Redesigning a minibinder against an acetyltransferase, one design at a time

The target is an acetyltransferase, an enzyme that moves an acetyl group from acetyl-CoA to a substrate; the chain used here may be one domain of it. The binder is a 69-residue minibinder.

Target sequence: MSANQPATPSANEPPGAPAVTRLSRYTTTDQDEILGSGEDPFGVAEAGLTWLPKEEHFGVRLDGRLVAHAGLLRLSVAVEGEKTEVMGVGGVAVAPGVRGRGLARLVLAAALDHARTQGPRHALLFCRPPLVPLYQRLGWHPLDTDVLVEQPGSRVVTMPLRTMVTPLHDDAHWPPGRVRLHSLPM

Starting binder sequence: DYEERRREKLKEIVREVFRKRGEEPDPEKVTQIAYALARNFPSGSSREEIEKEIERLMEETFSHPAFFQ

Predicted complex (target, then binder):
């Protein structure tokens, strides 16, 4: 019995691309299958923050092996005090041996197609500075303002990673100003 | 405050589930799970529902903002 369900194909999916499927869970074992045991070669764990899990997961398998993932978590944010919600995107990973084949675009497209049905008008992610150009090519835009996030112990800290957003609807416009996330980051 | 008190109560439940499974409670993991529970479960959820979610979250990965190599 398979725990995976097919994701709705993206309208931008190239012909002949591997299928993106919904995953019912995303464990440390699953992540290790993509990235290898215990590795964080981009230093994301070094941000020193406590993170939330994603609640919805999208994956690509090649020959039975999980090789790509993206996850979603709905978040409450405020921009200059104006409250709204965004779809947080995270856990974006592609196995080293199959990078450069468009799998990040494919898995993100499926995740964003789902996000478009959920109500929020933007998606949001955090990434290290060297990845900003890659996400810009995928239609994301970096924020140049401070982004504040919660941390345990009632602390509010400035997010040390770059924050990027993308509209989920053609008429969505990200407002200017400081962003406050009303939760731990993801 | 109410949210902080609620998270402290949830942490104790999380610790109990770790101990029932014979696992040592990692303070950071306990905190992460408690914060996830507080988001997803309104006050008044049954103890059984909370414990099942804790067991699920113990298996989930909490790392990795977006990255791609």

The site on the target is a largely greasy pocket, lined by Phe42, Val44, Trp51, Leu125, Phe126, Leu131, Leu134 and Tyr135. Around it lie polar and charged residues, among them Arg25, Gln31, Lys54, Glu55 and Arg99. The starting binder meets this surface with its second helix, roughly residues 28 to 40, and with its C-terminal loop, residues 60 to 69. The structures and the outcomes below all come from a prediction model's scoring of the interface, and no experiment has tested them. Each design is compared with the reference, meaning the best one so far.

The first design puts asparagine in place of Phe62 and lysine in place of Phe68. In the starting binder, Phe62 rests on the target's Leu52 and Pro53, while Phe68 sits against Val94, Ala104 and Leu134. When these two mutations are modeled together, the complex is predicted to be destabilized, and the reference stays. Asn62 and Lys68 keep only marginal contact, with Trp51 and Val92. Probably two polar side chains cannot replace the greasy contact of two phenylalanines.

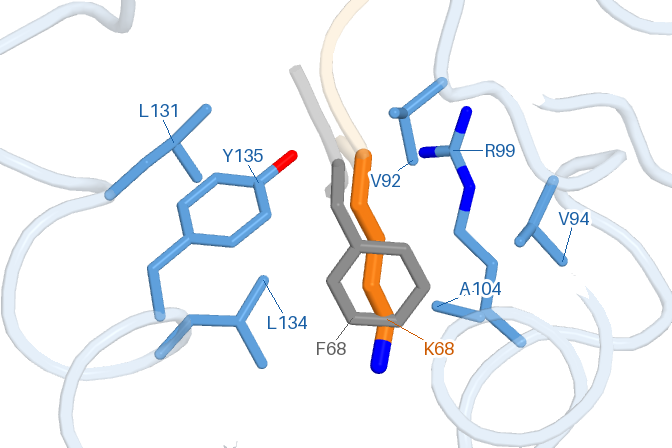
Close-up of lysine in place of Phe68, with the old side chain gray, the new one orange and target residues such as Val92, Arg99, Leu134 and Tyr135 blue. Each close-up shows one of several predicted models, with close polar atoms joined by dashes; the text follows the consensus of the predictions, so the two can differ.

The second design carries arginine in place of Asn40, proline in place of Thr61 and serine in place of His64. Asn40 hydrogen-bonds to Glu55, Thr61 touches Tyr26 and Thr27, and His64 contacts Gln31, Lys54 and Gly91. For this binder, the predicted association with the target is favored over the reference, and it becomes the new one. Arg40 forms a salt bridge with Glu55, Pro61 adds contact with Gln31, and Ser64 keeps its bonds to Lys54 and Gly91. The opposite charges at Arg40 and Glu55 may help, but the three mutations cannot be separated.

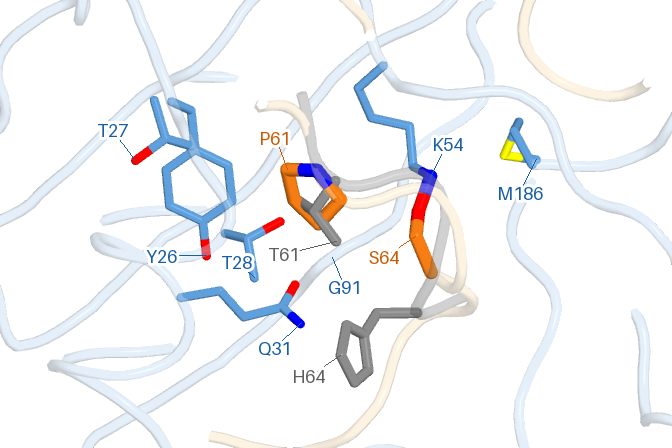
Close-up of serine in place of His64 and proline in place of Thr61, near the target's Tyr26, Gln31, Lys54 and Gly91.

Next, let's talk about serine in place of Tyr35, isoleucine in place of Ala66 and tryptophan in place of Phe67. Tyr35 packs against Pro152 and Leu184, Ala66 against Val92, Leu125 and Tyr135, and Phe67 against Phe42. Together they are predicted to hurt binding badly, so the reference stands. Ser35 hardly reaches the target, Ile66 shifts to Leu35, and Trp67 moves to Val92 and Leu131. The likely cause is bulk at 66 and 67 displacing the loop, along with the lost tyrosine ring.

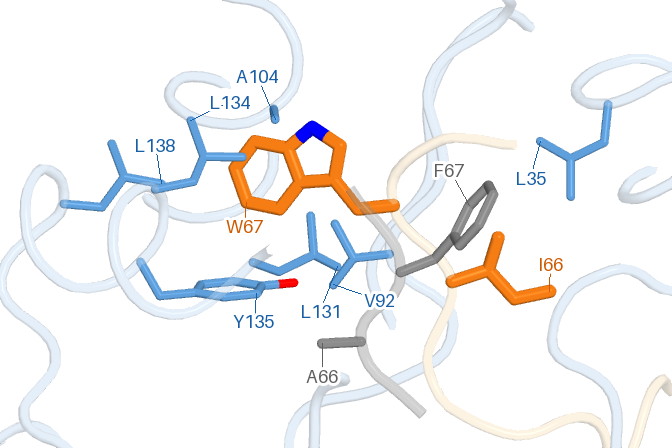
Close-up of tryptophan in place of Phe67 and isoleucine in place of Ala66, with the target's Leu35, Val92, Leu131 and Tyr135.

The fourth design has serine in place of Phe62 and isoleucine in place of Pro65. Pro65 is buried among Phe42, Val44, Trp51, Phe126 and Leu161. Bearing both substitutions, the binder is predicted to bind with about unchanged strength, and the reference is kept. Ser62 has little contact left, but Ile65 still covers Phe42, Trp51 and Leu161, perhaps because it is also compact and greasy.

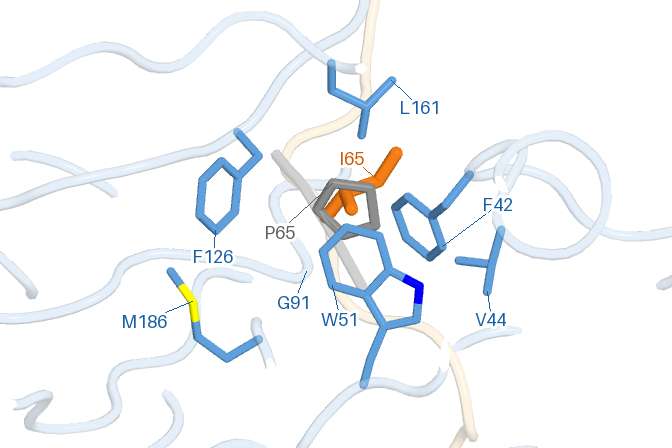
Close-up of isoleucine in place of Pro65, with the target's Phe42, Val44, Trp51, Phe126 and Leu161.

The fifth design puts threonine in place of Pro61, which touches Tyr26, Thr27 and Gln31, and leucine in place of Pro65. When this pair is modeled, the complex is predicted to be destabilized, and the reference stays. Thr61 makes hydrogen bonds to Tyr26 and Gln31, yet Leu65 keeps only Phe42 and Leu161, and the Arg40 salt bridge disappears. Leucine, though greasy, seems to fill this pocket less well than proline.

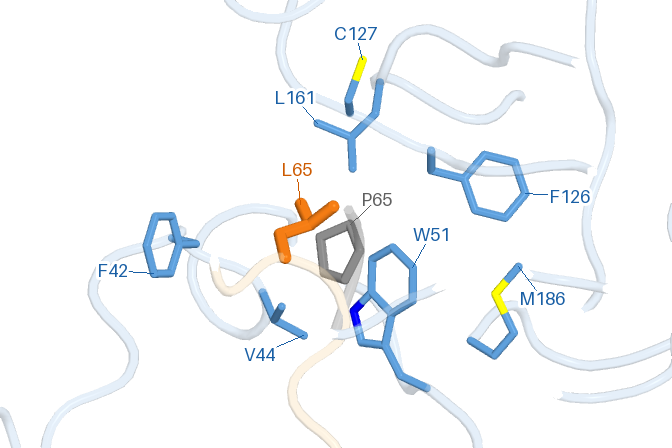
Close-up of leucine in place of Pro65, with the target's Phe42, Trp51, Phe126 and Leu161.

The sixth design has valine in place of Pro61, leucine in place of Phe62 and histidine in place of Phe67. For this binder, the predicted association with the target is on a par with the reference, which is retained. Val61 holds the Tyr26 and Gln31 area, Leu62 still touches Pro53, and His67 gains hydrogen bonds to Tyr135 and the backbone of Phe126. Those gains may be offset by hydrogen bonds that Ser64 loses to Lys54 and Gly91.

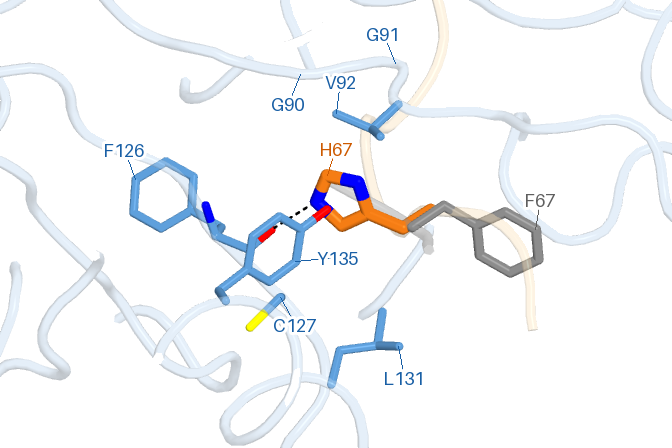
Close-up of histidine in place of Phe67, with the target's Val92, Phe126, Leu131 and Tyr135.

Now consider tyrosine in place of Phe18, asparagine in place of Phe62 and asparagine in place of Gln69. Phe18 has no steady target contact, and Gln69 hydrogen-bonds to Arg99 through its backbone. The set is predicted to make little difference to binding, so the reference is unchanged. Tyr18 and Asn62 make no lasting contact, while Asn69 leans on Arg99. Here the loss of Phe62's contacts appears tolerable.

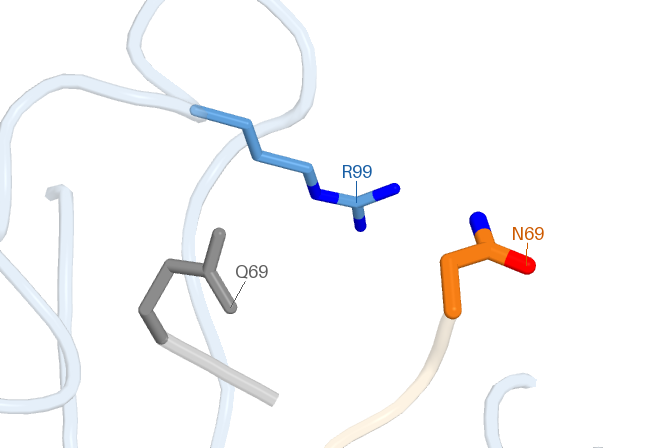
Close-up of asparagine in place of Gln69, with the old binder laid onto the new pose and the target's Arg99 drawn.

The eighth design has serine in place of Glu28, which only brushes Leu49 and Thr50, and asparagine in place of Arg40, the partner of Glu55. Bearing these substitutions, the binder is predicted to bind less strongly, and the reference remains. Ser28 loses touch with the target, and Asn40 keeps a hydrogen bond to Glu55 but, being uncharged, no salt bridge. That missing charge pair is a plausible reason.

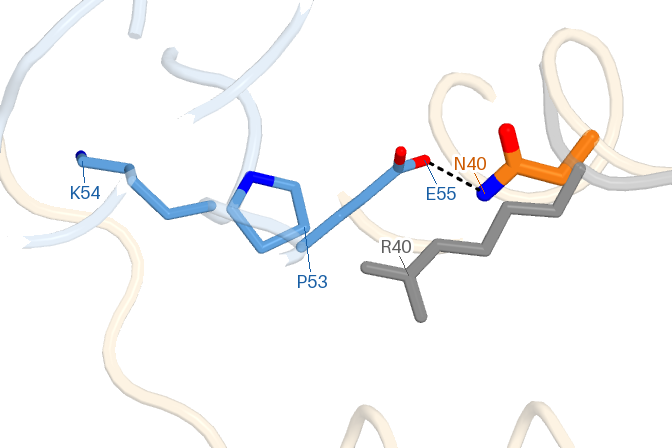
Close-up of asparagine in place of Arg40, with the target's Pro53, Lys54 and Glu55.

The ninth design puts histidine in place of Glu28 and glycine in place of Phe67. When both are modeled, the complex is predicted to be stabilized, and this design becomes the reference. His28 hydrogen-bonds to Thr50, and Gly67, which has no side chain, bonds to Tyr135 through its backbone. Either change could be responsible; the small glycine may let the loop sit closer.

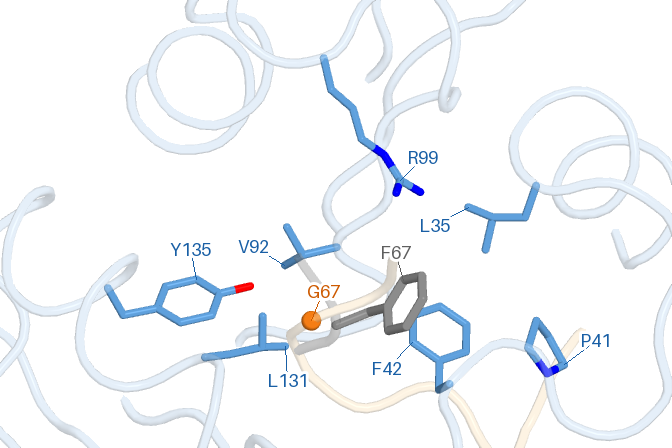
Close-up of glycine in place of Phe67, with the target's Phe42, Val92, Leu131 and Tyr135.

The tenth design has asparagine in place of Phe62 and tryptophan in place of Phe68, which in this reference packs on Val92, Ala93, Val94 and Arg99. For this binder, the predicted association is disfavored relative to the reference, which stays. Trp68 actually gains contact with Ala104, Leu134 and Tyr135, while Asn62 has none. The contacts at 68 do not explain the result; the loss at 62 may contribute.

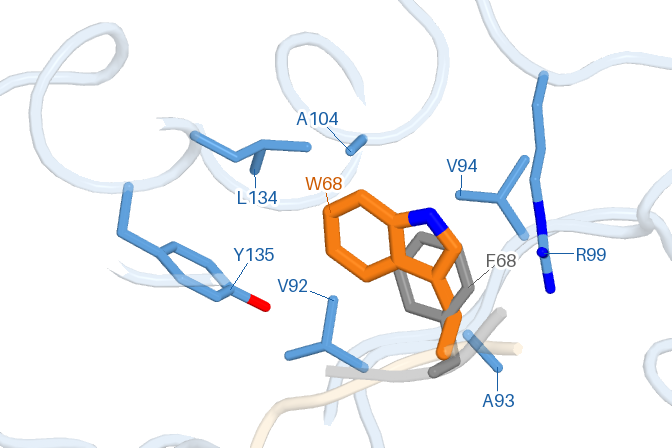
Close-up of tryptophan in place of Phe68, with the target's Val94, Arg99, Ala104, Leu134 and Tyr135.

Let's turn to serine in place of Glu4, lysine in place of Arg39 and isoleucine in place of Pro61. Glu4 barely meets Ser154, whereas Arg39 lies on Leu73 and hydrogen-bonds to the backbone of Arg74. The trio is predicted to hurt binding severely, and the reference holds. Lys39 and Ile61 keep most of their local contacts, but the Arg40 salt bridge and Glu59's contacts with Thr27 and Thr28 are lost. Why the drop is so large is not clear.

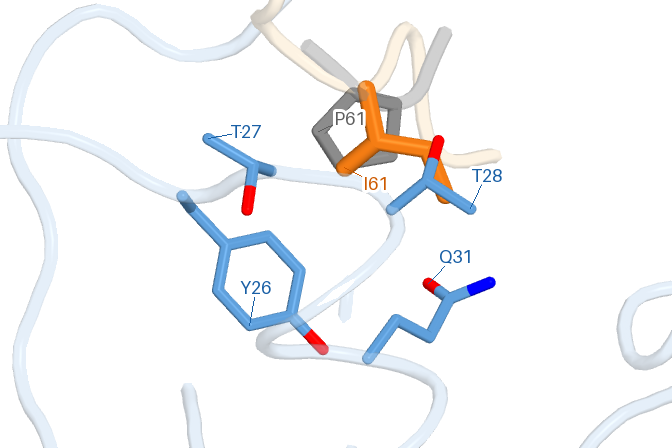
Close-up of isoleucine in place of Pro61, with the target's Tyr26, Thr27, Thr28 and Gln31.

The twelfth design has aspartate in place of Thr31, which packs on Pro152, and tryptophan in place of Arg39. Bearing these substitutions, the binder is predicted to bind far less strongly, so the reference is kept. Asp31 still touches Pro152. Trp39 packs on Leu73, Leu75 and Ser183 but loses the hydrogen bond to Arg74, and Tyr35 leaves Pro152. A bulky ring probably cannot replace arginine's polar contact.

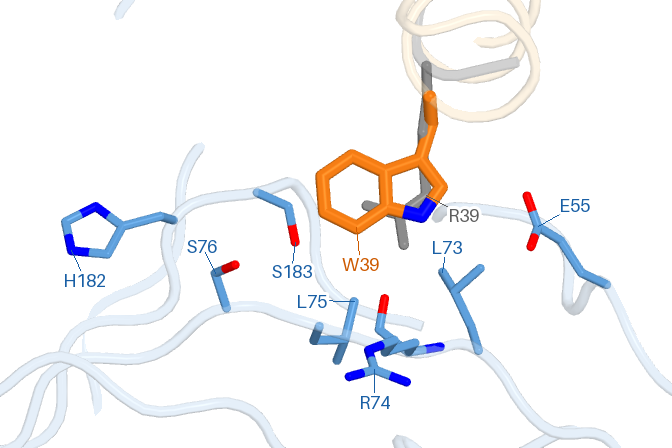
Close-up of tryptophan in place of Arg39, with the target's Leu73, Arg74, Leu75 and Ser183.

The thirteenth design puts glycine in place of Ser63, which packs on Trp51, and arginine in place of Phe68. When the two are modeled together, the complex is predicted to be stabilized, and the design becomes the reference. Arg68 packs on Arg99 and Leu131 despite the like charge, and Gln69 gains contacts with Gly100, Ala104 and Leu134. Those gains next door may outweigh the repulsion.

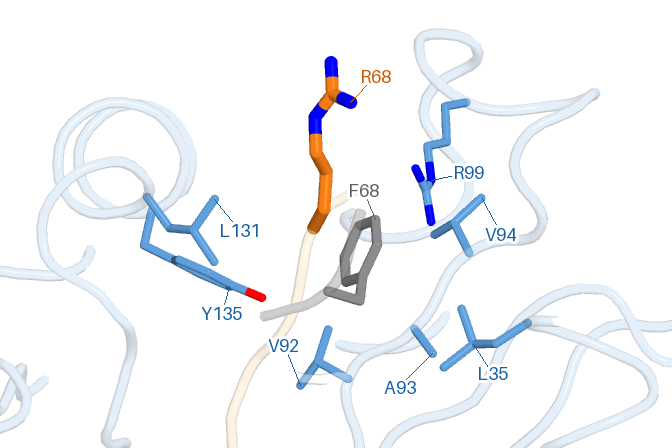
Close-up of arginine in place of Phe68, with the target's Val92, Arg99, Leu131 and Tyr135.

The fourteenth design has asparagine in place of Phe62, lysine in place of Arg68 and asparagine in place of Gln69. For this binder, the predicted association is strongly disfavored relative to the reference, which stands. Asn62 contacts nothing steadily, Lys68 and Asn69 only graze the target, and His28 loses its hydrogen bonds to Leu49 and Thr50. Shorter, more polar side chains probably give up too much contact.

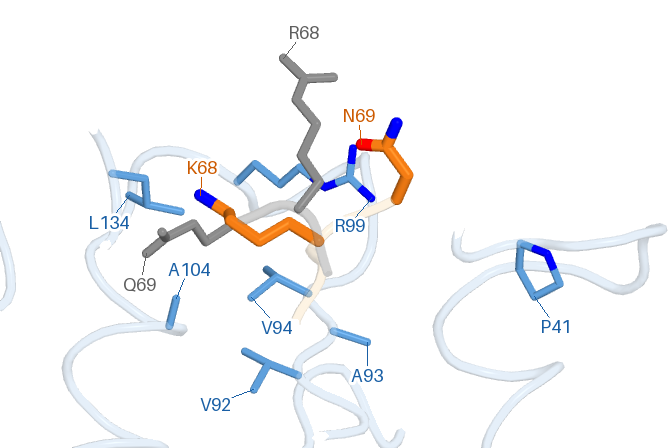
Close-up of asparagine in place of Gln69 and lysine in place of Arg68, with the old binder laid onto the new pose and the target's Val92, Arg99, Ala104 and Leu134 drawn.

Then there is arginine in place of Glu4 with leucine in place of Glu60, which forms a salt bridge with Arg25. The pair is predicted to leave binding about as it was, and the reference does not change. Arg4 has no steady contact, and Leu60 packs on Pro53. That greasy contact may make up for the lost salt bridge.

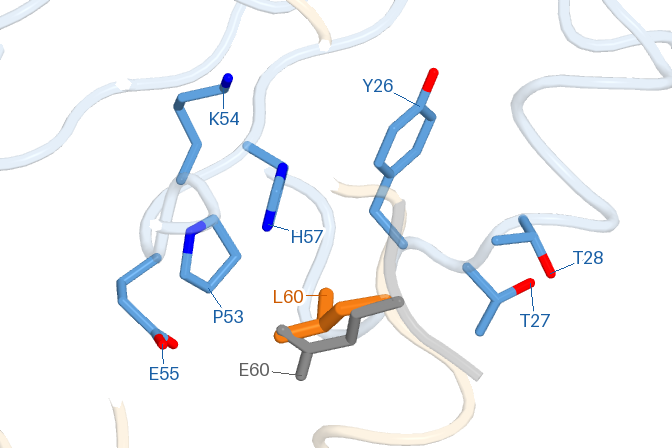
Close-up of leucine in place of Glu60, with the target's Tyr26, Pro53, Lys54 and Glu55.

The sixteenth design has serine in place of Tyr35, alanine in place of Arg39 and serine in place of Gly67. Bearing all three, the binder is predicted to bind far less strongly, and the reference remains. Ser35 makes only faint contact, Ala39 makes none, and Ser67 touches Phe42 but loses the backbone bonds to Val92 and Tyr135. Removing two large helix side chains is a likely cause.

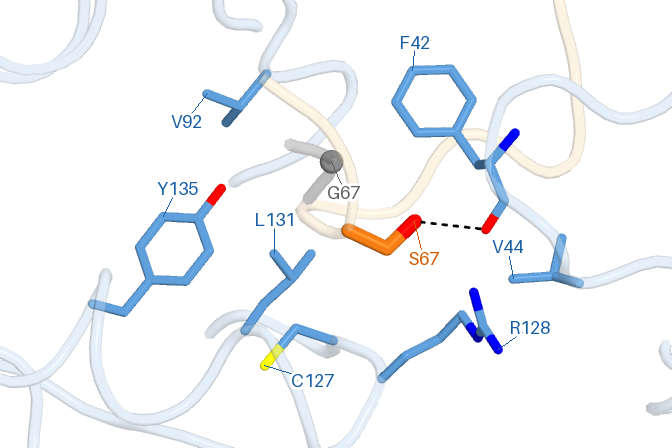
Close-up of serine in place of Gly67, with the target's Phe42, Val92, Leu131 and Tyr135.

The seventeenth design keeps Arg68 and has only asparagine in place of Phe62 and asparagine in place of Gln69. When this pair is modeled, the complex is predicted to be strongly destabilized, and the reference stays. Asn69 still packs on Ala104 and Leu134, but Asn62 has no steady contact and His28 again loses its bonds. The pair is therefore damaging even without lysine at 68, perhaps mostly through lost greasy contact at 62.

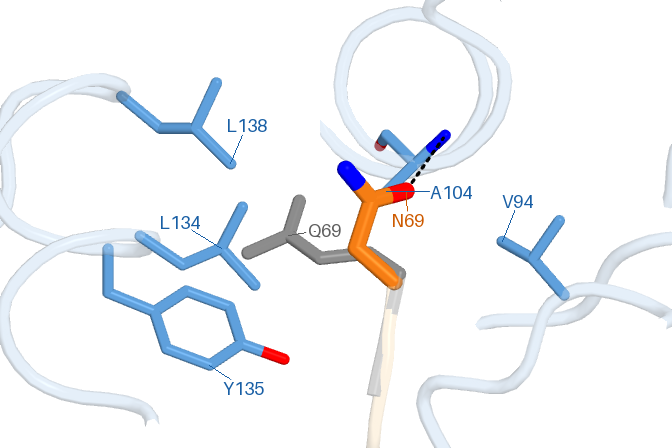
Close-up of asparagine in place of Gln69, with the target's Val94, Ala104, Leu134 and Tyr135.

The last design has leucine in place of Glu59, glutamine in place of Glu60 and phenylalanine in place of Ala66. For this binder, the predicted association is heavily disfavored relative to the reference. Leu59 keeps Thr27, and Gln60 trades Arg25 for Pro53 and Lys54, but Phe66 only skims Val92, Leu131 and Tyr135. The large ring probably does not fit where alanine did.

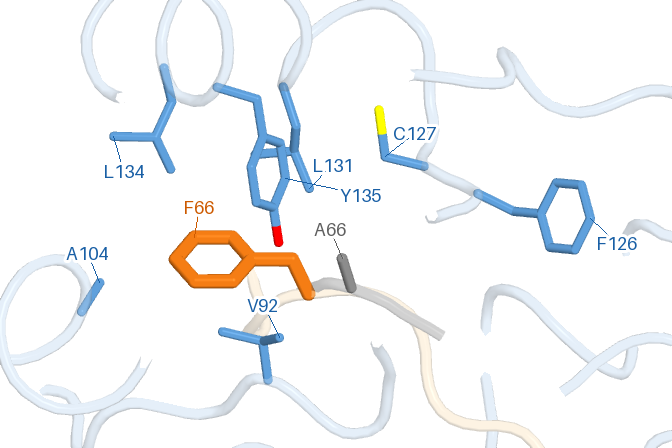
Close-up of phenylalanine in place of Ala66, with the target's Val92, Phe126, Leu131 and Tyr135.

The best design overall is therefore the one with glycine at 63 and arginine at 68, which also carries the earlier accepted mutations at 28, 40, 61, 64 and 67. It is predicted to bind far better than the starting binder, and the model is confident of its interface.

Final binder sequence: DYEERRREKLKEIVREVFRKRGEEPDPHKVTQIAYALARRFPSGSSREEIEKEIERLMEEPFGSPAGRQ

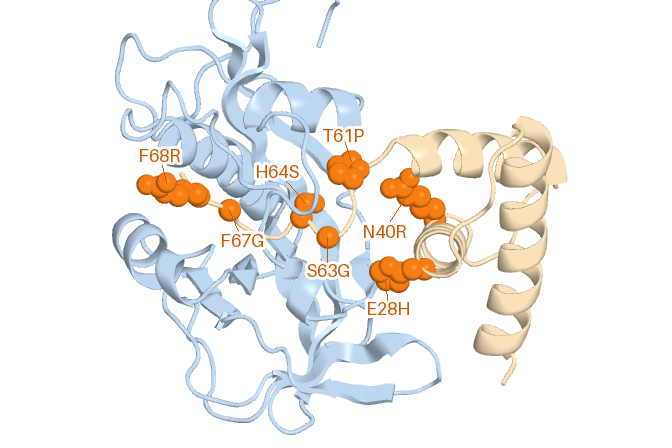
The whole final complex, with the target pale blue, the binder pale orange and the side chains that differ from the start shown as orange spheres.

What does this target want from a binder? The predictions favor a compact loop in the greasy pocket. Position 65 suits proline, with isoleucine a possible substitute and leucine doubtful. Position 66 suits alanine, since both designs with a larger residue there fare far worse. Glycine is the best choice seen at 67; histidine is tolerated, while tryptophan and serine appear only in much weaker designs. At 68, arginine does better than lysine or tryptophan in the combinations tried, though its like-charged neighbor Arg99 makes the reason uncertain. Gln69 is worth keeping once Arg68 is in place, as is a greasy residue at 62, although earlier references tolerated changes at both.

On the helix, Tyr35 and Arg39 look important, because every design that changes either one is predicted to be far weaker. Arginine at 40 offers a charge partner for Glu55, and histidine at 28 can reach Thr50. Proline at 61 is the safest choice, with valine tolerated, while Glu60 seems replaceable by leucine. What to avoid is bulk at 66, loss of the large side chains at 35 and 39, and small polar residues at 62 and 69 together. Most mutations were tried in company, so these are leanings for single positions, not proofs.